The binder covers a surface of a Chloroflexota response regulator that is formed by two helices, the strand running between them and the neighbouring loops. Hydrophobic side chains lie there among charged ones, and part of the strand's backbone is open to hydrogen bonding. The binder is a nanobody that meets this surface with all three CDRs and some of its framework. All structures and binding effects described here are predictions from modelled interfaces, not measurements.

The target sequence, which may be one domain of the protein, is: MADAIMIVDDDRDFRTTLHEISQDEGWGVVSTEDGYQAIQLASMSPFDLVFMDIRMPGIDGVETFLKIKETLPECMVVMMTGHADQSLIKKALREGAITCLRKPVSIEQVLEIASKALPQR

The starting nanobody, numbered sequentially rather than by an antibody scheme, is: EVQLVESGGGLVQPGGSLRLSCAASGVTGSIYSMGWFRQAPGKGREFVATHNLLVPGGRTNYADSVKGRFTISRDNAGNSVYLQMNSLRAEDTAVYYCLFKIDSDDPGYYVYAYWGQGTQVTVSS

In silico complex, binder last:
């Protein structure tokens, strides 16, 4: 019933903060630090919006995004990174990522993007 | 300040055609892509079409649901994007938004997504 946001980031404090804000806004939020787990979650449940860290242990965020796109082609994906990894940023944009944020990501950036991606209630 | 203005929406019967336009002003950075999304009542915004400028020669991509019926194009100056919509169906009813992805000087963004205000398309008998 509630719209779903998935957050894929290995920064625990960031994930916790977004969960708290999402509860206040009434958004359904699922978070994980693992790109493989993110792919599995996307295969089991629809998400309208994904915030995806580019650099993660194991599978990187761009590869994770491409796999999620196979099961959720309509999902909006926003990349996040603290490093200017231009080749990965450009690859994500070529494949349809909406934008790429510089970490640390602010609450205002999340709220602005979510307001555009999610159904109005 | 970048501003996008959509136009060309309206009421049309099934099987009809519309042409949407989106004009950008205030662009000071490189445009990476131009495209269209749509939002039906009770849903999030969904991808419709894009003209990707990060690929040499450019590349267009379409959602499966509109492929063969919709055509994205841009003007020679590169600051306007169009969506020709043919063979319209009831499920195409939505607010259509243009989206430009532009190089950003903002410290919070590597690329900024600029959205238009939206134009309503209604396909109804």
């Amino acid at each position: 019933m509630a719209d779903a946001i998935m957050i894929v980031d290995d920064d625990r404090d960031f994930r916790t903060t977004l969960h708290e804000i999402s509860q206040d806004e009434g958004w359904g939020v699922v978070s994980t630090e693992d790109g493989y787990q993110a792919i599995q979650l996307a295969s089991m449940s629809p998400f309208d919006l994904v915030f995806m860290d580019i650099r993660m242990p194991g599978i990187d965020g761009v590869e994770t995004f491409l796999k999620i796109k196979e099961t959720l082609p309509e999902c909006m994906v926003v990349m996040m990174t603290g490093h200017a990894d231009q080749s990965l940023i450009k690859k994500a944009l070529r494949e349809g990522a909406i934008t790429c944020l510089r970490k640390p990501v602010s609450i205002e950036q999340v709220l602005e993007i979510a307001s555009k991606a999610l159904p109005q209630r | 300040e970048v501003q996008l203005v959509e136009s060309g929406g309206g009421l049309v019967q099934p099987g009809g055609s519309l042409r949407l336009s989106c004009a950008a002003s205030g662009v000071t950075g490189s445009i990476y892509s131009m495209g269209w999304f749509r939002q039906a009542p009770g849903k999030g915004r969904e991808f419709v079409a894009t003209h990707n400028l990060l690929v040499p020669g450019g590349r267009t991509n379409y959602a499966d649901s509109v492929k063969g019926r919709f055509t994205i194009s841009r003007d020679n100056a590169g600051n306007s994007v169009y969506l020709q919509m043919n063979s319209l169906r009831a499920e195409d009813t939505a607010v259509y938004y243009c989206l430009f992805k532009i190089d950003s000087d903002d410290p919070g963004y590597y690329v900024y997504a600029y959205w238009g205000q939206g134009t309503q398309v209604t396909v109804s008998s």

## Trial 1: R59E

R59, in the binder's CDR2, only grazes the target's R94 and E95. Changing it to glutamate is expected to enhance affinity, and R59E is carried forward. The new side chain forms a salt bridge with R94, although the binder's N52 loses its hydrogen bond to that residue's backbone. The likely gain lies in replacing a like charge near R94 with an opposite one.

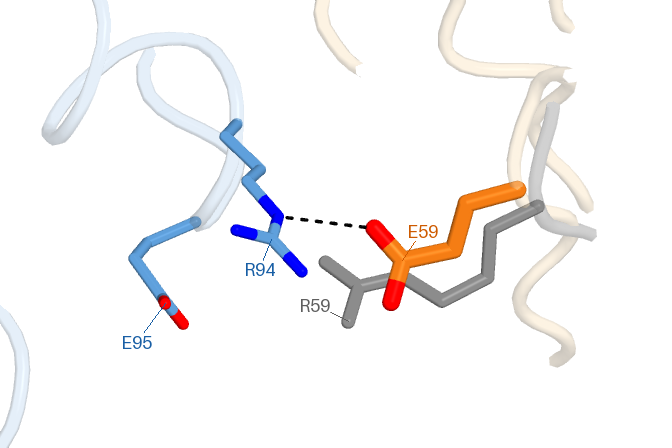
R59E beside the target's R94 and E95, with the old side chain gray, the new one orange and target residues blue. These views use one predicted model apiece and draw its polar contacts as dashes; the text goes by what most predictions agree on, which may be fewer bonds.

## Trial 2: Y110S

The binder's Y110, in CDR3, packs against the target's T81, A84, I89, C100, L101 and R102, and hydrogen-bonds to C100 and R102. With serine here, the design ranks far worse. Only the packing and backbone bond with C100 survive, so the small side chain probably leaves a largely hydrophobic pocket empty.

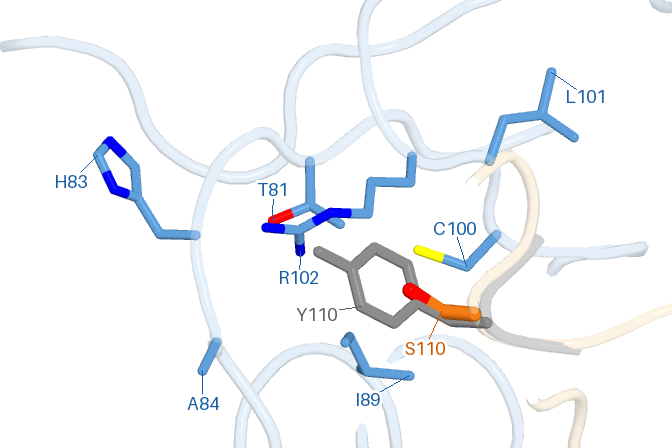
Y110S with the target's T81, A84, I89 and C100 to R102.

## Trial 3: Y109Q

Y109Q replaces a CDR3 ring that rests on the target's L101 and Q109. The change is expected to hurt greatly. No reliable binding pose emerges, so the new contacts cannot be read, but a flexible polar chain may be a poor substitute for a flat ring against leucine.

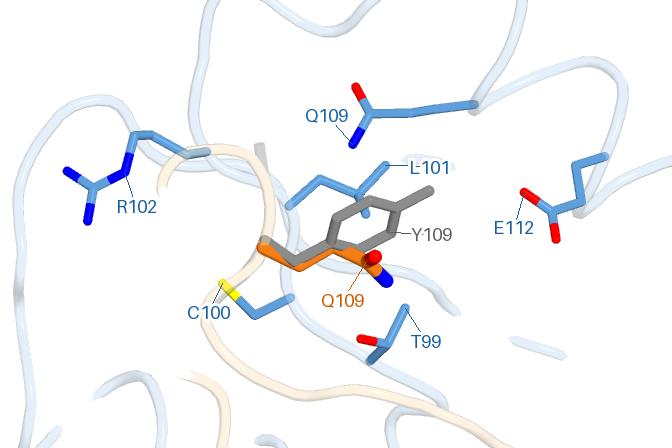
Y109Q near the target's L101, Q109 and E112.

## Trial 4: V55Y

V55, in CDR2, lies against the target's R94. Tyrosine in its place comes out behind in the prediction. It still packs there and adds a hydrogen bond to R94, so the contacts do not account for the loss; its bulk may be awkward in this loop.

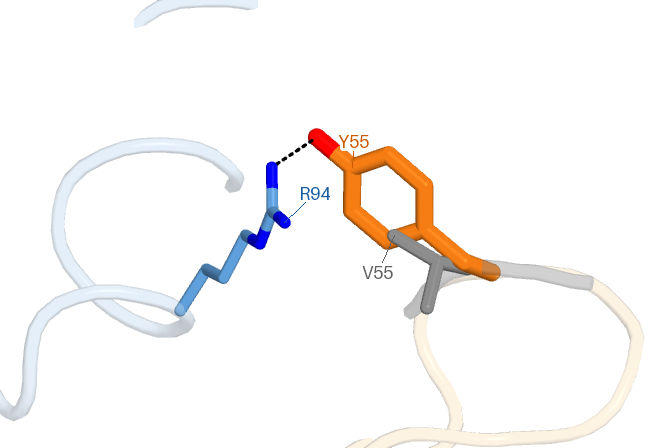
V55Y beside the target's R94.

## Trial 5: G108N

The backbone of the binder's G108 hydrogen-bonds to the target's R102 and Q109. Asparagine here is expected to reduce affinity. Both bonds persist, and the binder's N52 regains its bond to the target's R94. The cost may instead be conformational, since glycine allows backbone angles that strain other residues.

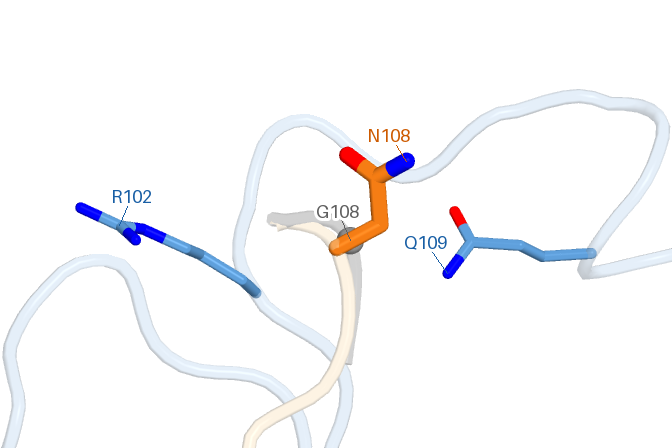
G108N with the target's R102 and Q109.

## Trial 6: Y109F

Y109F removes just the hydroxyl from the binder's ring on the target's L101 and Q109. The design falls far behind in the prediction. Phenylalanine keeps that packing and adds a backbone bond to the target's R102, while the binder's N52 again bonds to R94. The hydroxyl seems to matter, although these contacts do not show why.

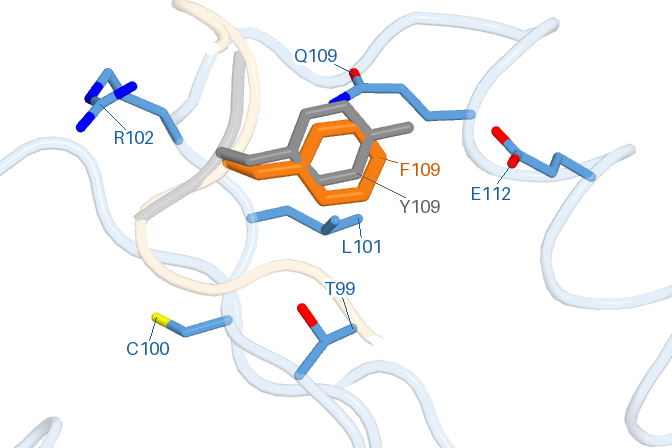
Y109F near the target's L101, R102 and Q109.

## Trial 7: Y110W

Y110W enlarges the binder's ring in the pocket lined by the target's T81, A84, I89 and C100 to R102. Tryptophan is expected to help, and it joins R59E in the running best. It gives up packing on L101 and the hydrogen bond to R102, but reaches H83 and bonds to the backbone of T81. Given the serine result, the pocket appears to favor a large aromatic group, here with an NH suited to a backbone carbonyl.

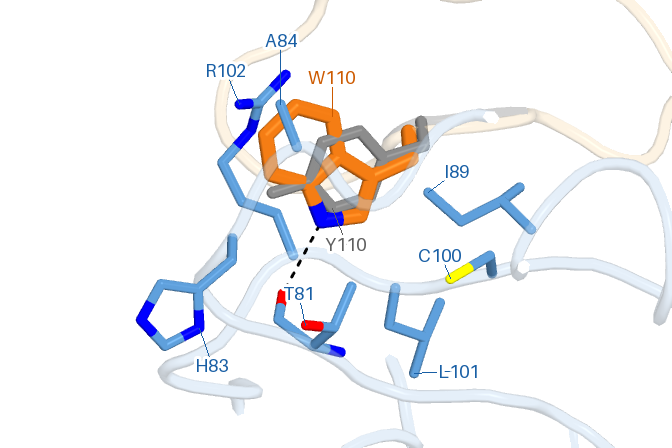
Y110W among the target's T81, H83, A84, I89 and C100 to R102.

## Trial 8: S33R

S33, in CDR1, has no lasting contact with the target. An arginine at this position ranks far worse. The complex no longer settles into a trustworthy pose, which leaves the cause uncertain, though a long, positive side chain may crowd the interface near the target's L93 and R94.

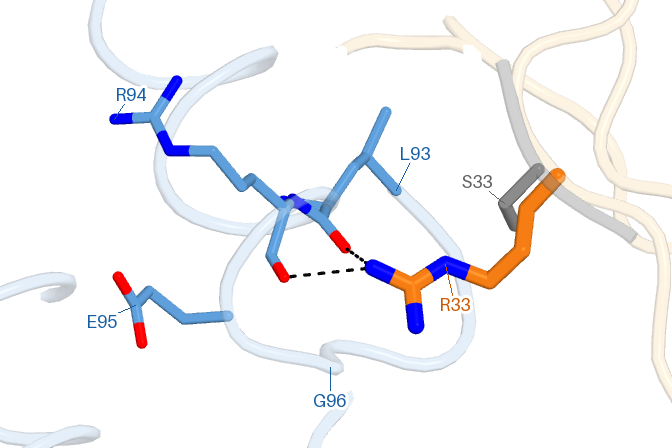
S33R near the target's L93 to G96.

## Trial 9: L53G

L53, in CDR2, also makes no regular contact. Its change to glycine is expected to reduce affinity sharply. The binder's V55 and E59 both lose hold of the target's R94, although its R45 gains a backbone bond to the target's K116. The leucine probably supports the loop shape that presents its neighbours to R94.

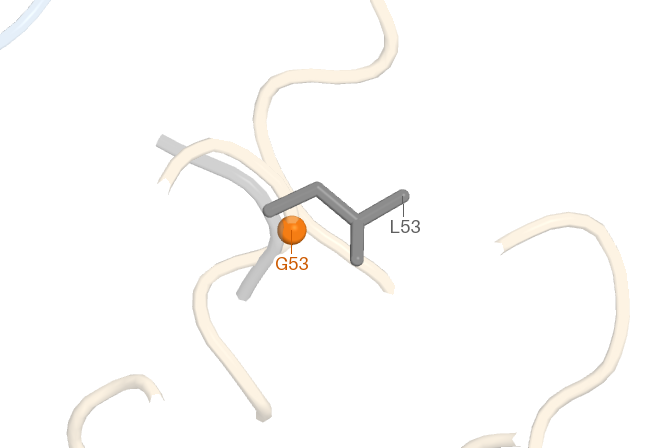
L53G, with no target residue close enough to draw.

## Trial 10: Y32A

Y32A shortens a CDR1 side chain that covers the target's K90 and L93. A large drop in affinity is expected. Alanine keeps neither contact, which suggests that the ring is valuable for burying the leucine and the hydrocarbon part of the lysine.

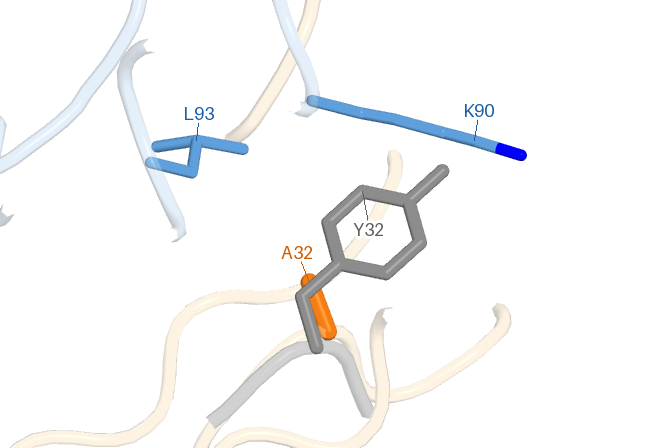
Y32A opposite the target's K90 and L93.

## Trial 11: L54E

The binder's L54 sits on the same helix, against the target's K90, L93 and R94. Glutamate comes out far behind in the prediction. It forms a salt bridge with K90 but loses the leucine's packing. Despite the positive charges on either side, the patch around L93 evidently prefers a hydrophobic partner.

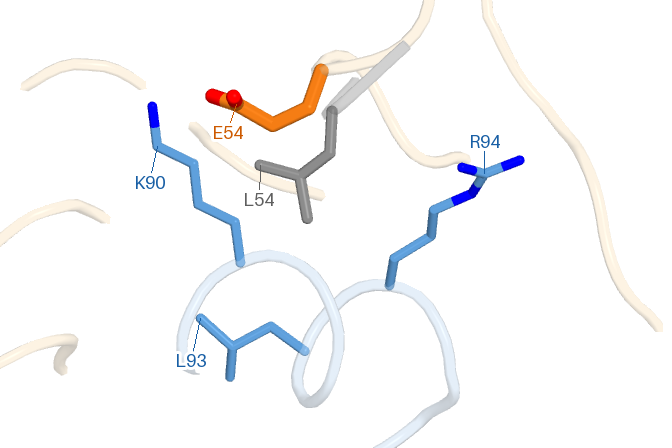
L54E with the target's K90, L93 and R94.

## Trial 12: A113N

A113, in CDR3, lightly brushes the target's I98 and T99. The asparagine variant ranks worse. It bonds to the backbone of I98, and the binder's R45, K101 and W110 gain contacts too. However, the binder's Y32 leaves the target's K90, the E59 salt bridge breaks, and V111 loses its backbone bond to the target's C100. Accommodating the larger residue may shift the whole interface.

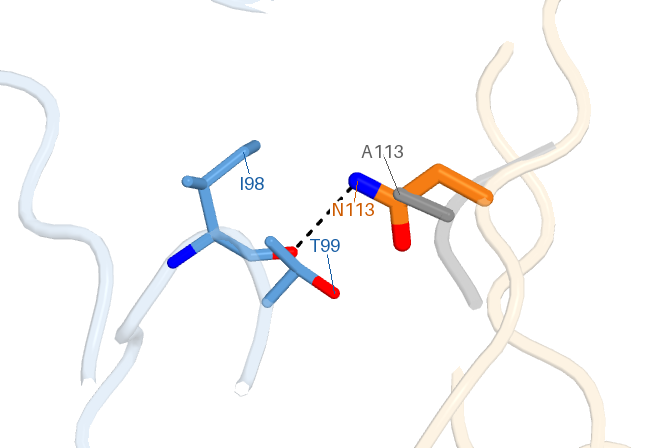
A113N beside the target's I98 and T99.

## Trial 13: S104I

S104, in CDR3, makes only glancing contact with the target's R102. Isoleucine leaves the predicted affinity essentially unchanged, and the running best keeps serine. The new side chain finds no consistent partner and probably faces solvent.

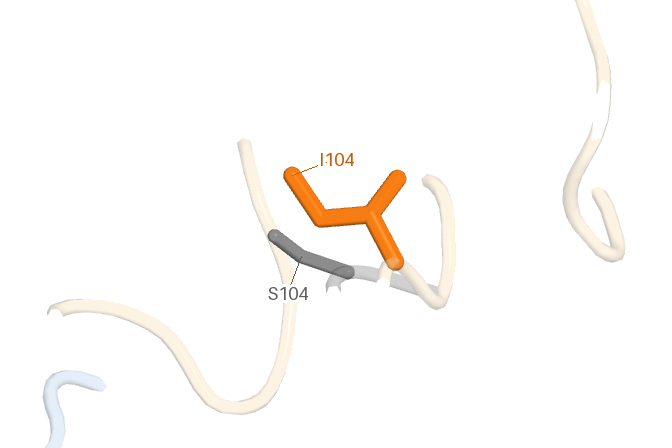
S104I, with no target residue within drawing range.

## Trial 14: K101N

The binder's K101, in CDR3, hydrogen-bonds to the backbone of the target's A97 and packs on I98. Asparagine is expected to hurt. It bonds to the backbone of I98 instead and loses the packing. Framework residues Q39 and R45 gain bonds to the target's L118 and A117, while the binder's Y32 slips off K90. Lysine's length plausibly lets it pack and bond at once.

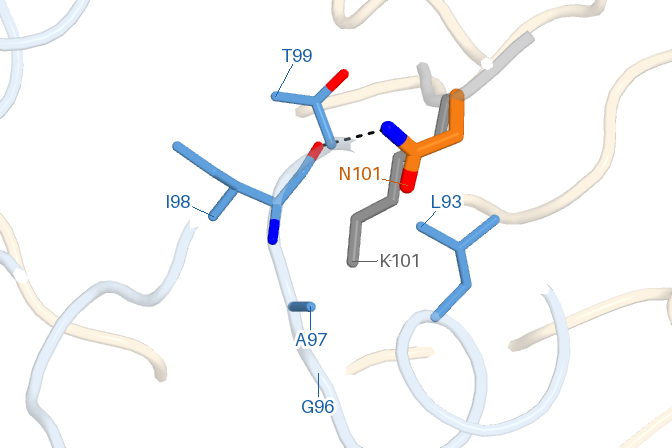
K101N near the target's L93 and G96 to T99.

## Trial 15: Y109H

In the running best, the binder's Y109 packs on the target's L101 and Q109, bonds to R102 through its backbone, and hydrogen-bonds to E112. Histidine ranks far worse. Only the backbone bond remains, presumably because the smaller ring cannot span the same surface. The tyrosine's bond to E112 may also help explain why phenylalanine fell short.

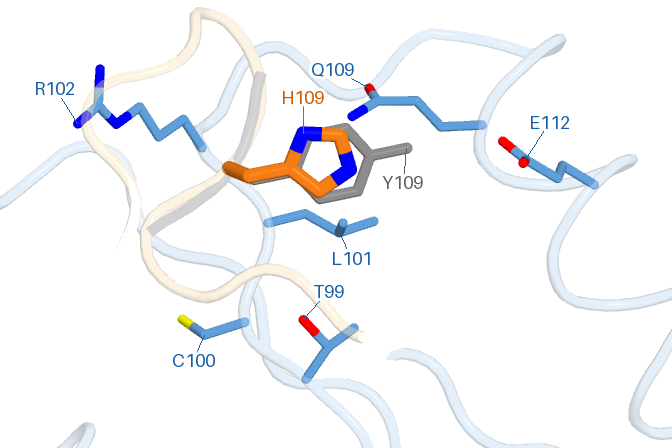
Y109H near the target's L101, R102, Q109 and E112.

## Trial 16: Y112K

Y112, in the binder's CDR3, hydrogen-bonds to the target's E112. With lysine, the design comes out ahead in the prediction, and Y112K is kept alongside R59E/Y110W. The bond disappears and the lysine merely skims the target's T99, so direct contacts do not explain the gain. Longer-range attraction to E112 is one possibility.

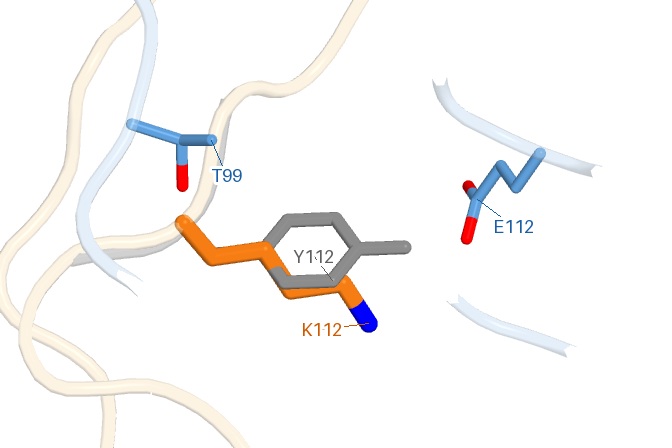
Y112K with the target's T99 and E112.

## Trial 17: Y109R

Y109R puts a positive charge in place of the binder's ring on the target's L101 and Q109. It is expected to reduce affinity greatly. Arginine keeps L101 and forms a salt bridge with the target's E112, but loses Q109, and the binder's A113 comes away from the target's I98. This site seems to need tyrosine's combination of a broad ring and a polar tip.

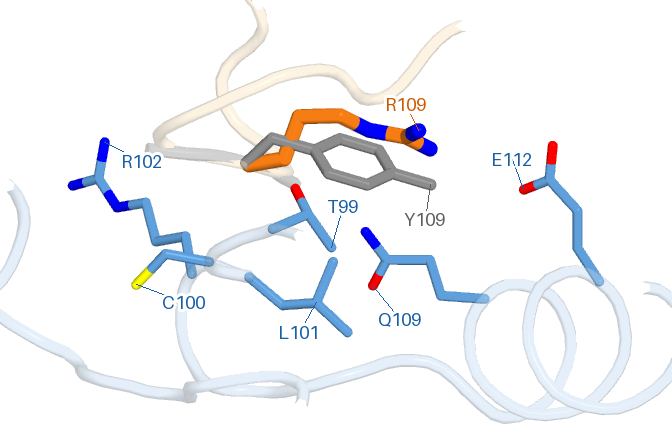
Y109R near the target's L101, Q109 and E112.

## Trial 18: V111S

The binder's V111 packs on the target's L93, and its backbone bonds to T99 and C100. Serine ranks worse. All these contacts remain, and the binder's N52 recovers its bond to the target's R94. The loss may reflect poorer burial of L93, or serine's weaker preference for an extended backbone.

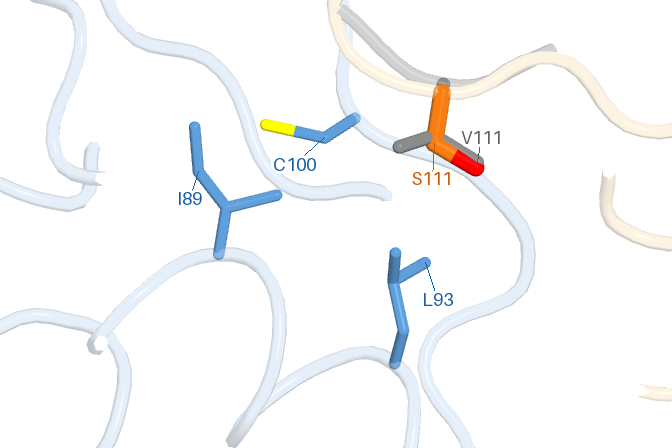
V111S with the target's I89, L93 and C100.

## What the target asks of a binder

The best design overall is R59E/Y110W/Y112K, which ranks far better than the start and has a confidently predicted interface.

Its sequence is: EVQLVESGGGLVQPGGSLRLSCAASGVTGSIYSMGWFRQAPGKGREFVATHNLLVPGGETNYADSVKGRFTISRDNAGNSVYLQMNSLRAEDTAVYYCLFKIDSDDPGYWVKAYWGQGTQVTVSS

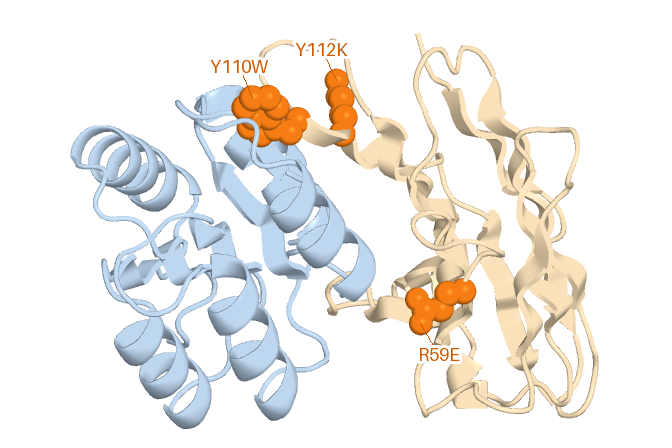
The final complex, with the target pale blue, the binder pale orange and the changed side chains as orange spheres.

The predictions favor a CDR3 that pairs its backbone with the target's strand from T99 to R102 and anchors itself with aromatic rings. Binder position 110 does best with tryptophan in the pocket by the target's T81, A84 and I89, while position 109 needs tyrosine over the target's L101 and Q109. Around them, the binder is best served by glycine at 108, valine at 111, a small residue at 113 and lysine at 101 and 112.

On the helix, the target's K90 and L93 call for hydrophobic cover from the binder's Y32 and L54. The target's R94 suits a compact valine at 55 and a glutamate at 59, apparently with L53 supporting the loop. Framework residues F37 and W115 cover the target's M76, though neither was varied.

The predictions argue against shrinking these anchors, placing arginine at binder position 33, or giving up packing to gain a polar contact. A salt bridge is expected to help where it replaces a poorly used side chain, but not where it displaces one that already fits the surface.